Q: A phenylalanine on one of the target's helices lies against the CDR2 loop of a nanobody. The target is the Shewanella protein annotated as "DNA damage-inducible gene in SOS regulon, dependent on cyclic AMP and H-NS", possibly just one domain of it.

Target: MAVITQFVVVRDGVEKMTFTSKKEADAYDKMLDIADSLIPFIDNAECGLDEATTEKLAFYFATHKDDLSSLLKGTSPNVATAPVKKAARKAAEND

Starting nanobody: QVQLQESGGGLVQPGGSLRLSCAASGSVSGIVSMGWYRQDPGKGRELVALIMPEDMTIYAGSVKGRFTISRDNAKNTVYLEMSSLKPEDTAVYYCNAVKIGEDDGNEQFWGQGTQVTVSS

Modelled complex:
Amino acid sequence: MAVITQFVVVRDGVEKMTFTSKKEADAYDKMLDIADSLIPFIDNAECGLDEATTEKLAFYFATHKDDLSSLLKGTSPNVATAPVKKAARKAAEND
Amino acid sequence: QVQLQESGGGLVQPGGSLRLSCAASGSVSGIVSMGWYRQDPGKGRELVALIMPEDMTIYAGSVKGRFTISRDNAKNTVYLEMSSLKPEDTAVYYCNAVKIGEDDGNEQFWGQGTQVTVSS
Repeated sequence: MAVITQFVVVRDGVEKMTFTSKKEADAYDKMLDIADSLIPFIDNAECGLDEATTEKLAFYFATHKDDLSSLLKGTSPNVATAPVKKAARKAAEND
Repeated sequence: QVQLQESGGGLVQPGGSLRLSCAASGSVSGIVSMGWYRQDPGKGRELVALIMPEDMTIYAGSVKGRFTISRDNAKNTVYLEMSSLKPEDTAVYYCNAVKIGEDDGNEQFWGQGTQVTVSS
């Protein structure tokens, strides 16, 4: 087959990202909605951040929401896991 | 399935420079964040730099002004240009990629790590 399907996420007439799967595109669109909701939440802290900084922070939180959620629950975020040396120990033990 | 291949680590004197590279391969559609974390022995892993869509970047305060992250989208590769290196920058540097997922969370992928050692 020579037909390729792509799904483009567009916000305010601007192409944000292109995906090969509708599920990925829909998930990204939902992530952008989360970021949009975070902007006024961050602004309520009155830290004097400019608009670009607030948007970056909101997008960072939305992109890394699983790690953020772990921090809020007091558990270890995924970013803190799986150093190569620990994986090597487990592989040797299973041998 | 995303695979991350790191290069560019090594030994350098204080004030020196290094460039780290991380090439992503496999199912790279859906990657929404790539970057670098580092870990000292006995410490937790810390963010160094991230790059997100539209070249939106984040830097740890300790490296701001000295490190620069950039991306080549055609190669699915991110770079970390490190300058004015200090002994405190000595760590294993891990490449990280975050792939968009449904409501059950985003997937994270890690490189094997590359050692950066800054010593006189």

How should I read the steps?

A: Structures and outcomes alike are model predictions, so experiments might show different effects on binding. Each step edits the best design so far. Numbering is sequential along each chain, with no antibody scheme.

Q: What comes of V32I in CDR1 with N106Q in CDR3?

A: The modelled interface improves, and both swaps are kept. Binder I32 retains target M17 and Y28 and adds T63. The longer Q106 extends its hydrogen bonding along the target backbone, reaching A62, T63, K65 and D66. Either swap could account for the gain.

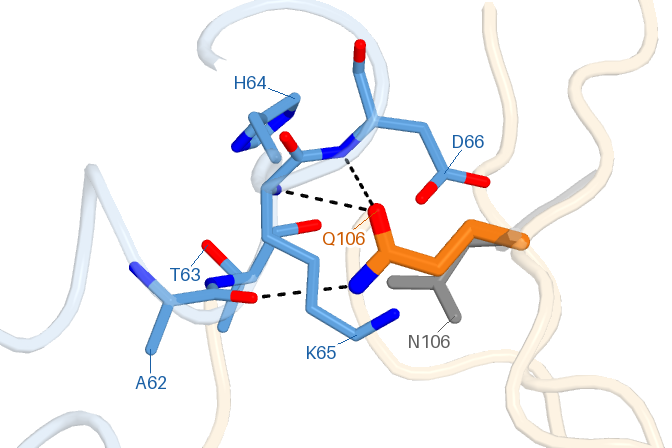
N106Q beside target A62 to D66, with the old side chain gray, the new one orange and target residues blue. Here and below, any dashes link polar atoms that lie close in one sampled model; the description keeps to bonds found in a majority of the models.

Q: And G105T in CDR3?

A: It ranks about the same, so glycine stays. Either residue only grazes target D66.

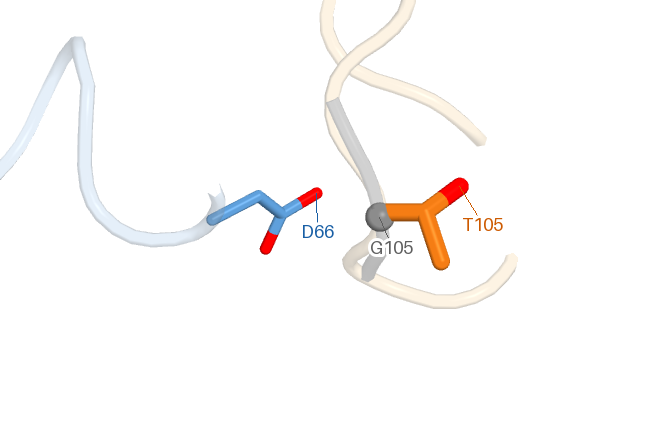
G105T beside target D66.

Q: What about G30K in CDR1?

A: The design ranks far lower. Glycine hardly meets target F19 and E24, whereas lysine rests against both and forms a salt bridge with E24. Meanwhile binder S29 loses its hydrogen bonds to target T20. A charge may be poorly accommodated beside the F19 ring, even when paired.

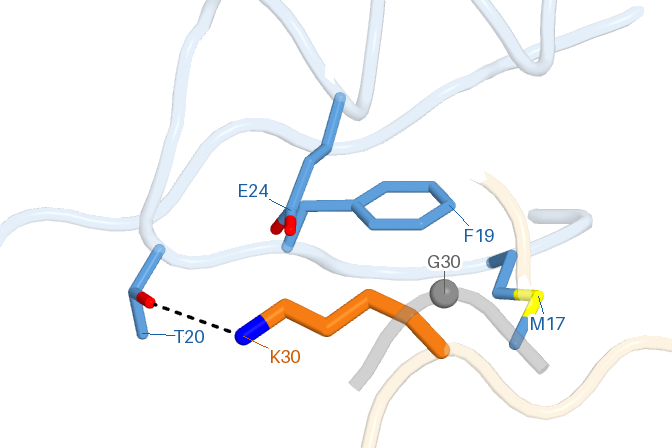
G30K with target M17, F19, T20 and E24.

Q: Suppose CDR3 takes I100D, Q106N and Q108G?

A: Binding becomes far less likely, by the model. Beforehand, binder I100 lies against target A27, Y28 and M31, Q106 bonds to the target backbone, and Q108 to target D67. The variant cannot be placed reliably, so its contacts are unknown. Putting an acid on a nonpolar patch is one plausible cost.

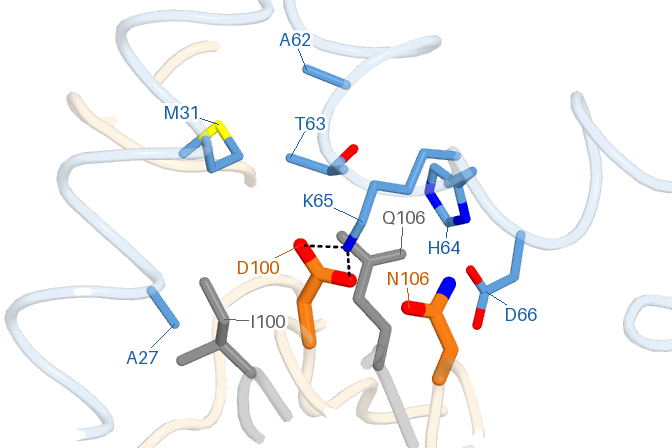
Q106N and I100D with target A27, M31 and A62 to D66.

Q: How does S33G in CDR1 fare?

A: The ranking holds level, and serine stays. It only brushes target H64, so glycine's lack of a lasting contact seems to cost little.

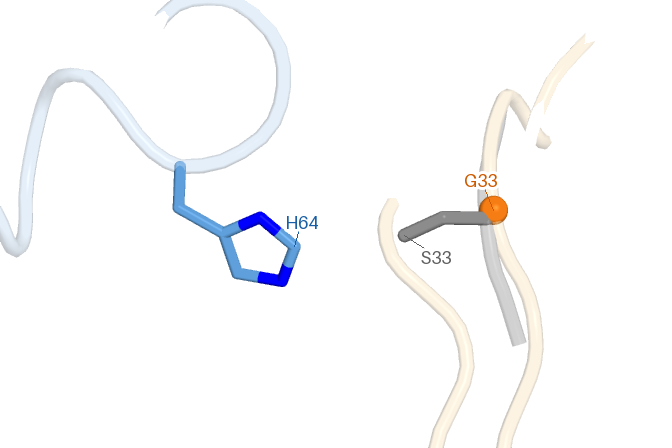
S33G beside target H64.

Q: And E102D in CDR3?

A: The modelled interface is about as good, and the swap is set aside. The shorter acid still meets target K23. It gives up a hydrogen bond to target S21 but escapes the like charge of E24, effects that may cancel.

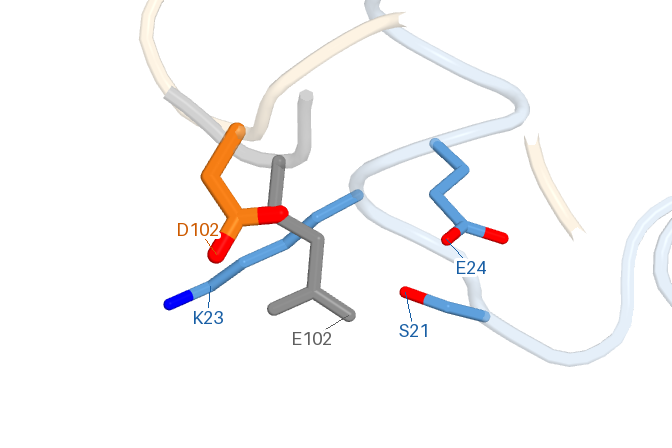
E102D near target S21, K23 and E24.

Q: What does I32N do?

A: The modelled interface deteriorates. Asparagine hydrogen-bonds to target Y28 and T63 and reaches F59, but leaves M17. The binder shifts, and its S29 lets go of target T20. This spot appears to prefer nonpolar packing, perhaps because the new bonds fail to repay stripping water from an amide.

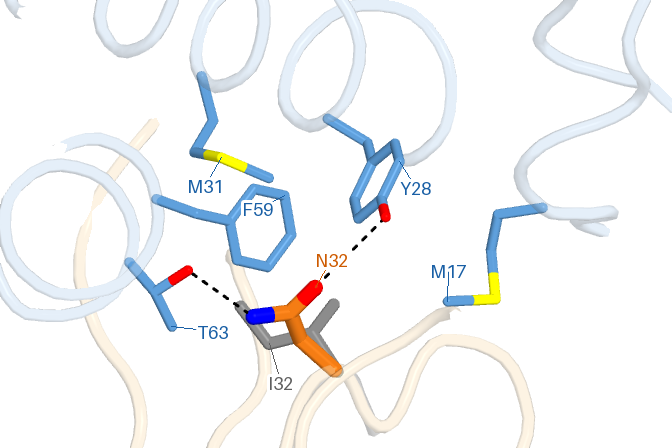
I32N among target M17, Y28, F59 and T63.

Q: What about S29T in CDR1 with G101P in CDR3?

A: The pair ranks lower. Binder S29 hydrogen-bonds to target T20 and E24, which threonine merely skims. Proline, like the glycine it replaces, makes only faint contact, and binder D104 loses its backbone bond to target K65. Lost bonds or a stiffer loop could be responsible.

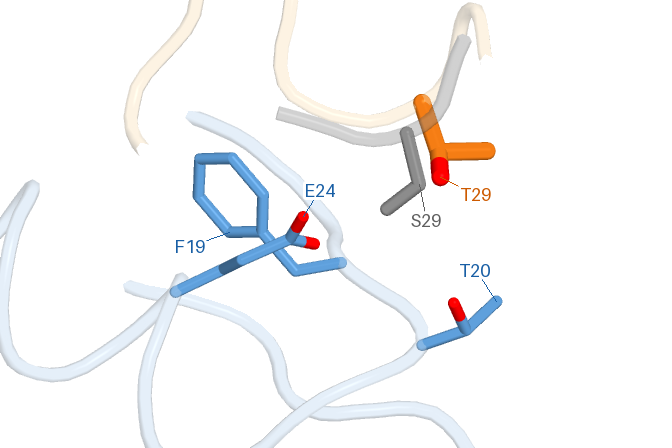
S29T near target F19, T20 and E24.

Q: And M52F with I58E, both in CDR2?

A: The modelled interface deteriorates sharply. In a shifted pose, binder F52 keeps target Y60 and T63 but loses F59. Binder I58 lies against target K56 and Y60, while glutamate scarcely reaches K56. Uncovering part of this aromatic pair probably hurts, though the swaps are not separated.

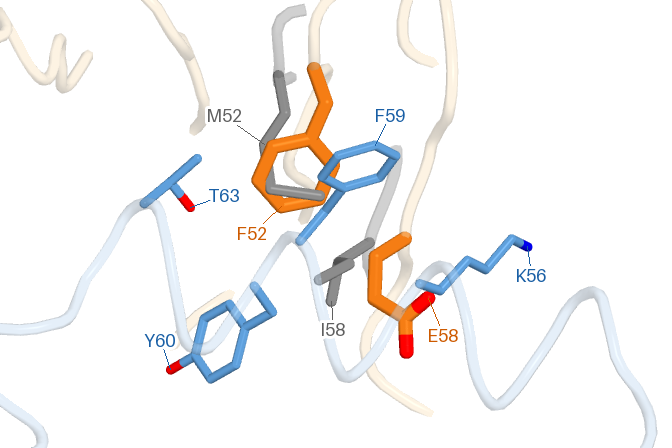
M52F and I58E with target K56, F59, Y60 and T63.

Q: What happens with K99Y in CDR3?

A: The rank barely moves, so lysine stays. Tyrosine turns a glancing contact with target E24 into a hydrogen bond, and a shift brings binder I32 and I100 onto target F19. The contacts don't explain why this earns nothing.

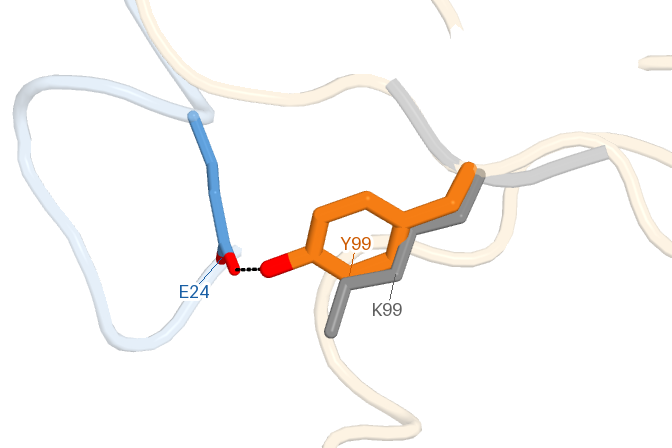
K99Y beside target E24.

Q: How about E54W in CDR2 with D104Y and Q106Y in CDR3?

A: By the model, this design is less likely to bind. The rings find packing as the pose moves, but binder E54's salt bridge to target K16 goes, as does D104's to target K30. Of glutamine's bonds to the target backbone, Y106 keeps only that to A62. Bulk seems a poor exchange for these polar pairings.

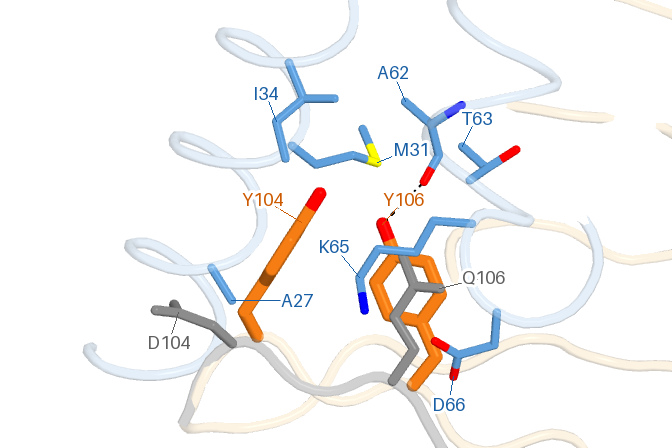
Q106Y and D104Y with target M31, I34, A62, T63 and K65.

Q: And M56W in CDR2?

A: It ranks higher and is carried forward. Tryptophan keeps methionine's contacts with target K56 and F59 and adds E55, while binder S33 gains a hydrogen bond to target H64. The broad ring probably covers this helix face more fully, including the carbon stems of its charged side chains.

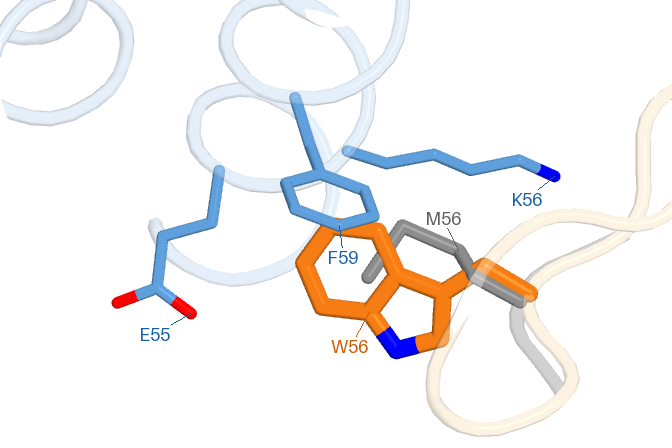
M56W against target E55, K56 and F59.

Q: What do G30L, M52I and Q108H do, one in each loop?

A: The modelled interface improves, and all three are kept. Where glycine offers almost nothing, binder L30 nestles against target F19, E24, A27 and Y28. Binder I52 holds target F59 and Y60 but releases T63 and H64. Binder H108 preserves the hydrogen bond to target D67 and extends its packing to V79. The pose shifts, and no single swap can take the credit. Binder S29 loses target T20 here too, so that loss alone is unlikely to explain G30K.

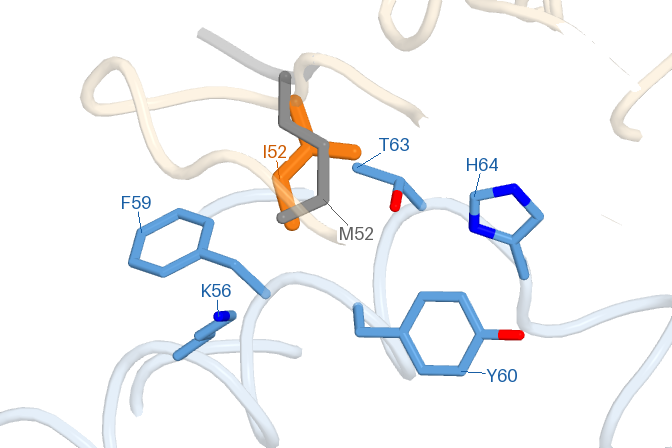
M52I with target F59, Y60, T63 and H64.

Q: Then I32L with E102S?

A: That design ranks lower. Leucine meets the same target residues as isoleucine, Y28, M31 and T63, and binder position 102 only grazes target K23 either way. Binder Q106 loses its packing against target D66, but the contacts otherwise explain little.

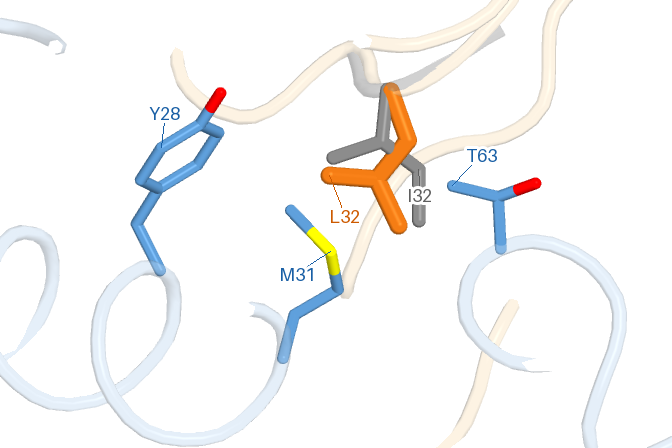
I32L among target Y28, M31 and T63.

Q: What if W56M, Q106N and H108Q restore the starting residues?

A: Predicted binding becomes less likely. Methionine misses target A52, which tryptophan now reaches, and asparagine loses the bond to target A62. Binder Q108 still bonds to target D67 but no longer lies against N78 and V79. Shorter reach may be the common cost, despite some new packing elsewhere.

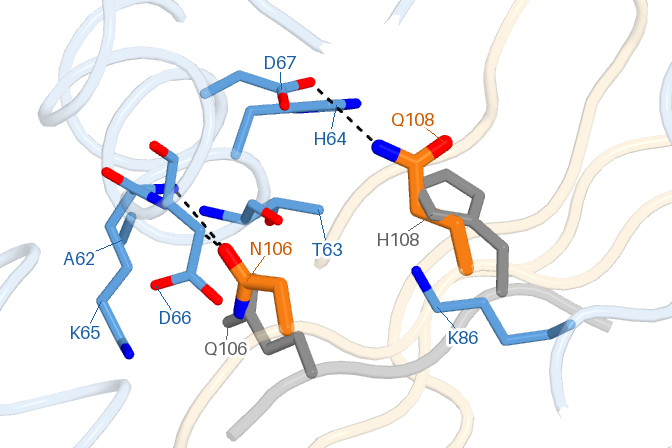
Q106N and H108Q with target A62 to D67.

Q: And L30F, I32P and D104Y together?

A: They rank far lower. Binder F30 trades target E24 and A27 for M17, P32 keeps only target Y28, and Y104 forfeits the salt bridge to target K30. Proline may also strain CDR1, but the blame cannot be divided.

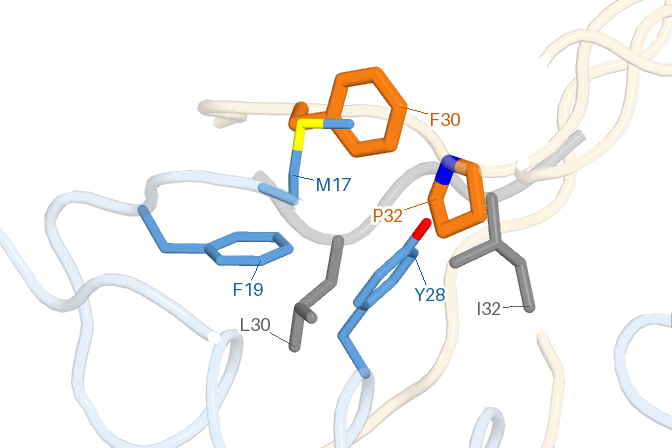
L30F and I32P with target M17, F19 and Y28, the old binder laid onto the new pose.

Q: What about L30E with P53L in CDR2?

A: The modelled interface deteriorates badly. Binder E30 retains packing only with target F19 and sits near the like-charged E24, which probably repels it. Binder L53 keeps proline's contacts with target M31, F59 and T63 and adds Y28. That makes the acid the likelier culprit, though it is not tested alone.

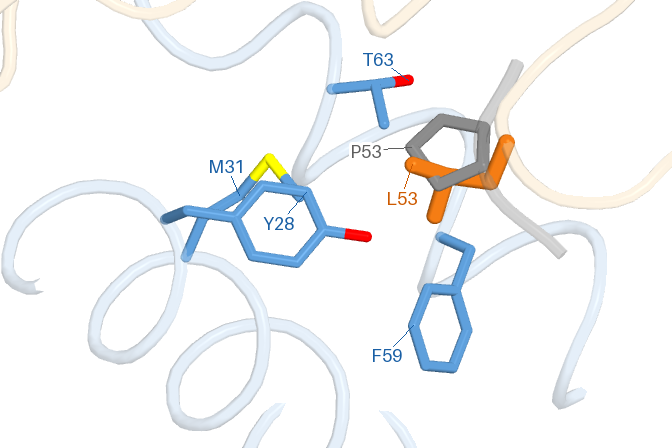
P53L among target Y28, M31, F59 and T63.

Q: And V98K with E102R in CDR3?

A: The model makes binding much less likely. Valine only skims target T63 and H64, while lysine bonds to the T63 backbone, and arginine finds no stable partner. Binder Q106 and H108 lose hydrogen bonds to target D66 and D67, and binder L50 leaves target Y60. Fitting the long lysine may unsettle its neighbours.

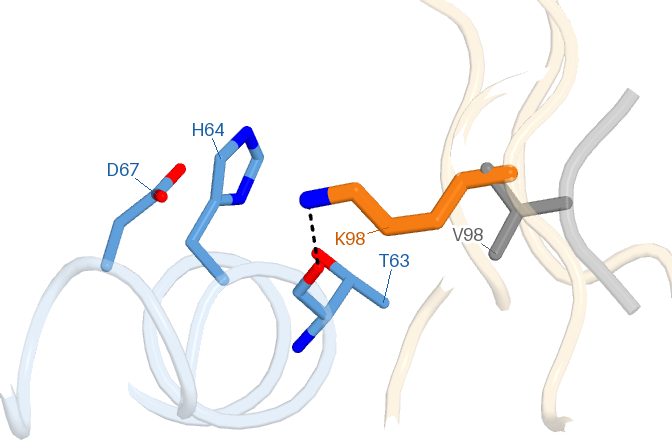
V98K near target T63, H64 and D67.

Q: Which design comes out best overall?

A: The one carrying G30L, V32I, M52I, M56W, N106Q and Q108H. It ranks far above the start, and its interface is predicted with confidence.

Its sequence: QVQLQESGGGLVQPGGSLRLSCAASGSVSLIISMGWYRQDPGKGRELVALIIPEDWTIYAGSVKGRFTISRDNAKNTVYLEMSSLKPEDTAVYYCNAVKIGEDDGQEHFWGQGTQVTVSS

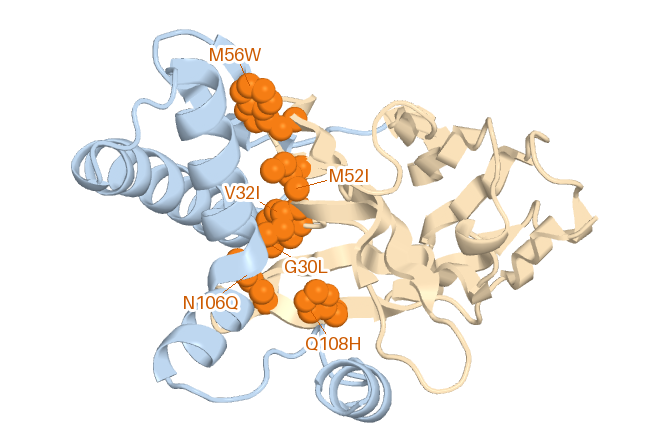
The final complex, target pale blue and binder pale orange, with side chains that differ from the start as orange spheres.

Q: So what does this target want from a binder?

A: The predictions favor nonpolar cover for its aromatic patches: binder L30 and I32 around target F19 and Y28, and binder I52, P53, W56 and I58 around target F59 and Y60. Only tryptophan at 56 shows its benefit in a lone swap.

Around those patches they favor matched polar groups: binder S29 bonding to target E24, acids at 54 and 104 facing target K16 and K30, Q106 reaching the target backbone from A62 to D66, and H108 at target D67. Binder positions 33, 99, 102 and 105 tolerate the single swaps tried.

They argue against charge at binder position 30 and asparagine at 32 and, less certainly because the swaps come in groups, against proline at 32, acids at 58 or 100, lysine at 98 and aromatics in place of the polar anchors. A new hydrogen bond or salt bridge is not in itself enough to improve the modelled interface.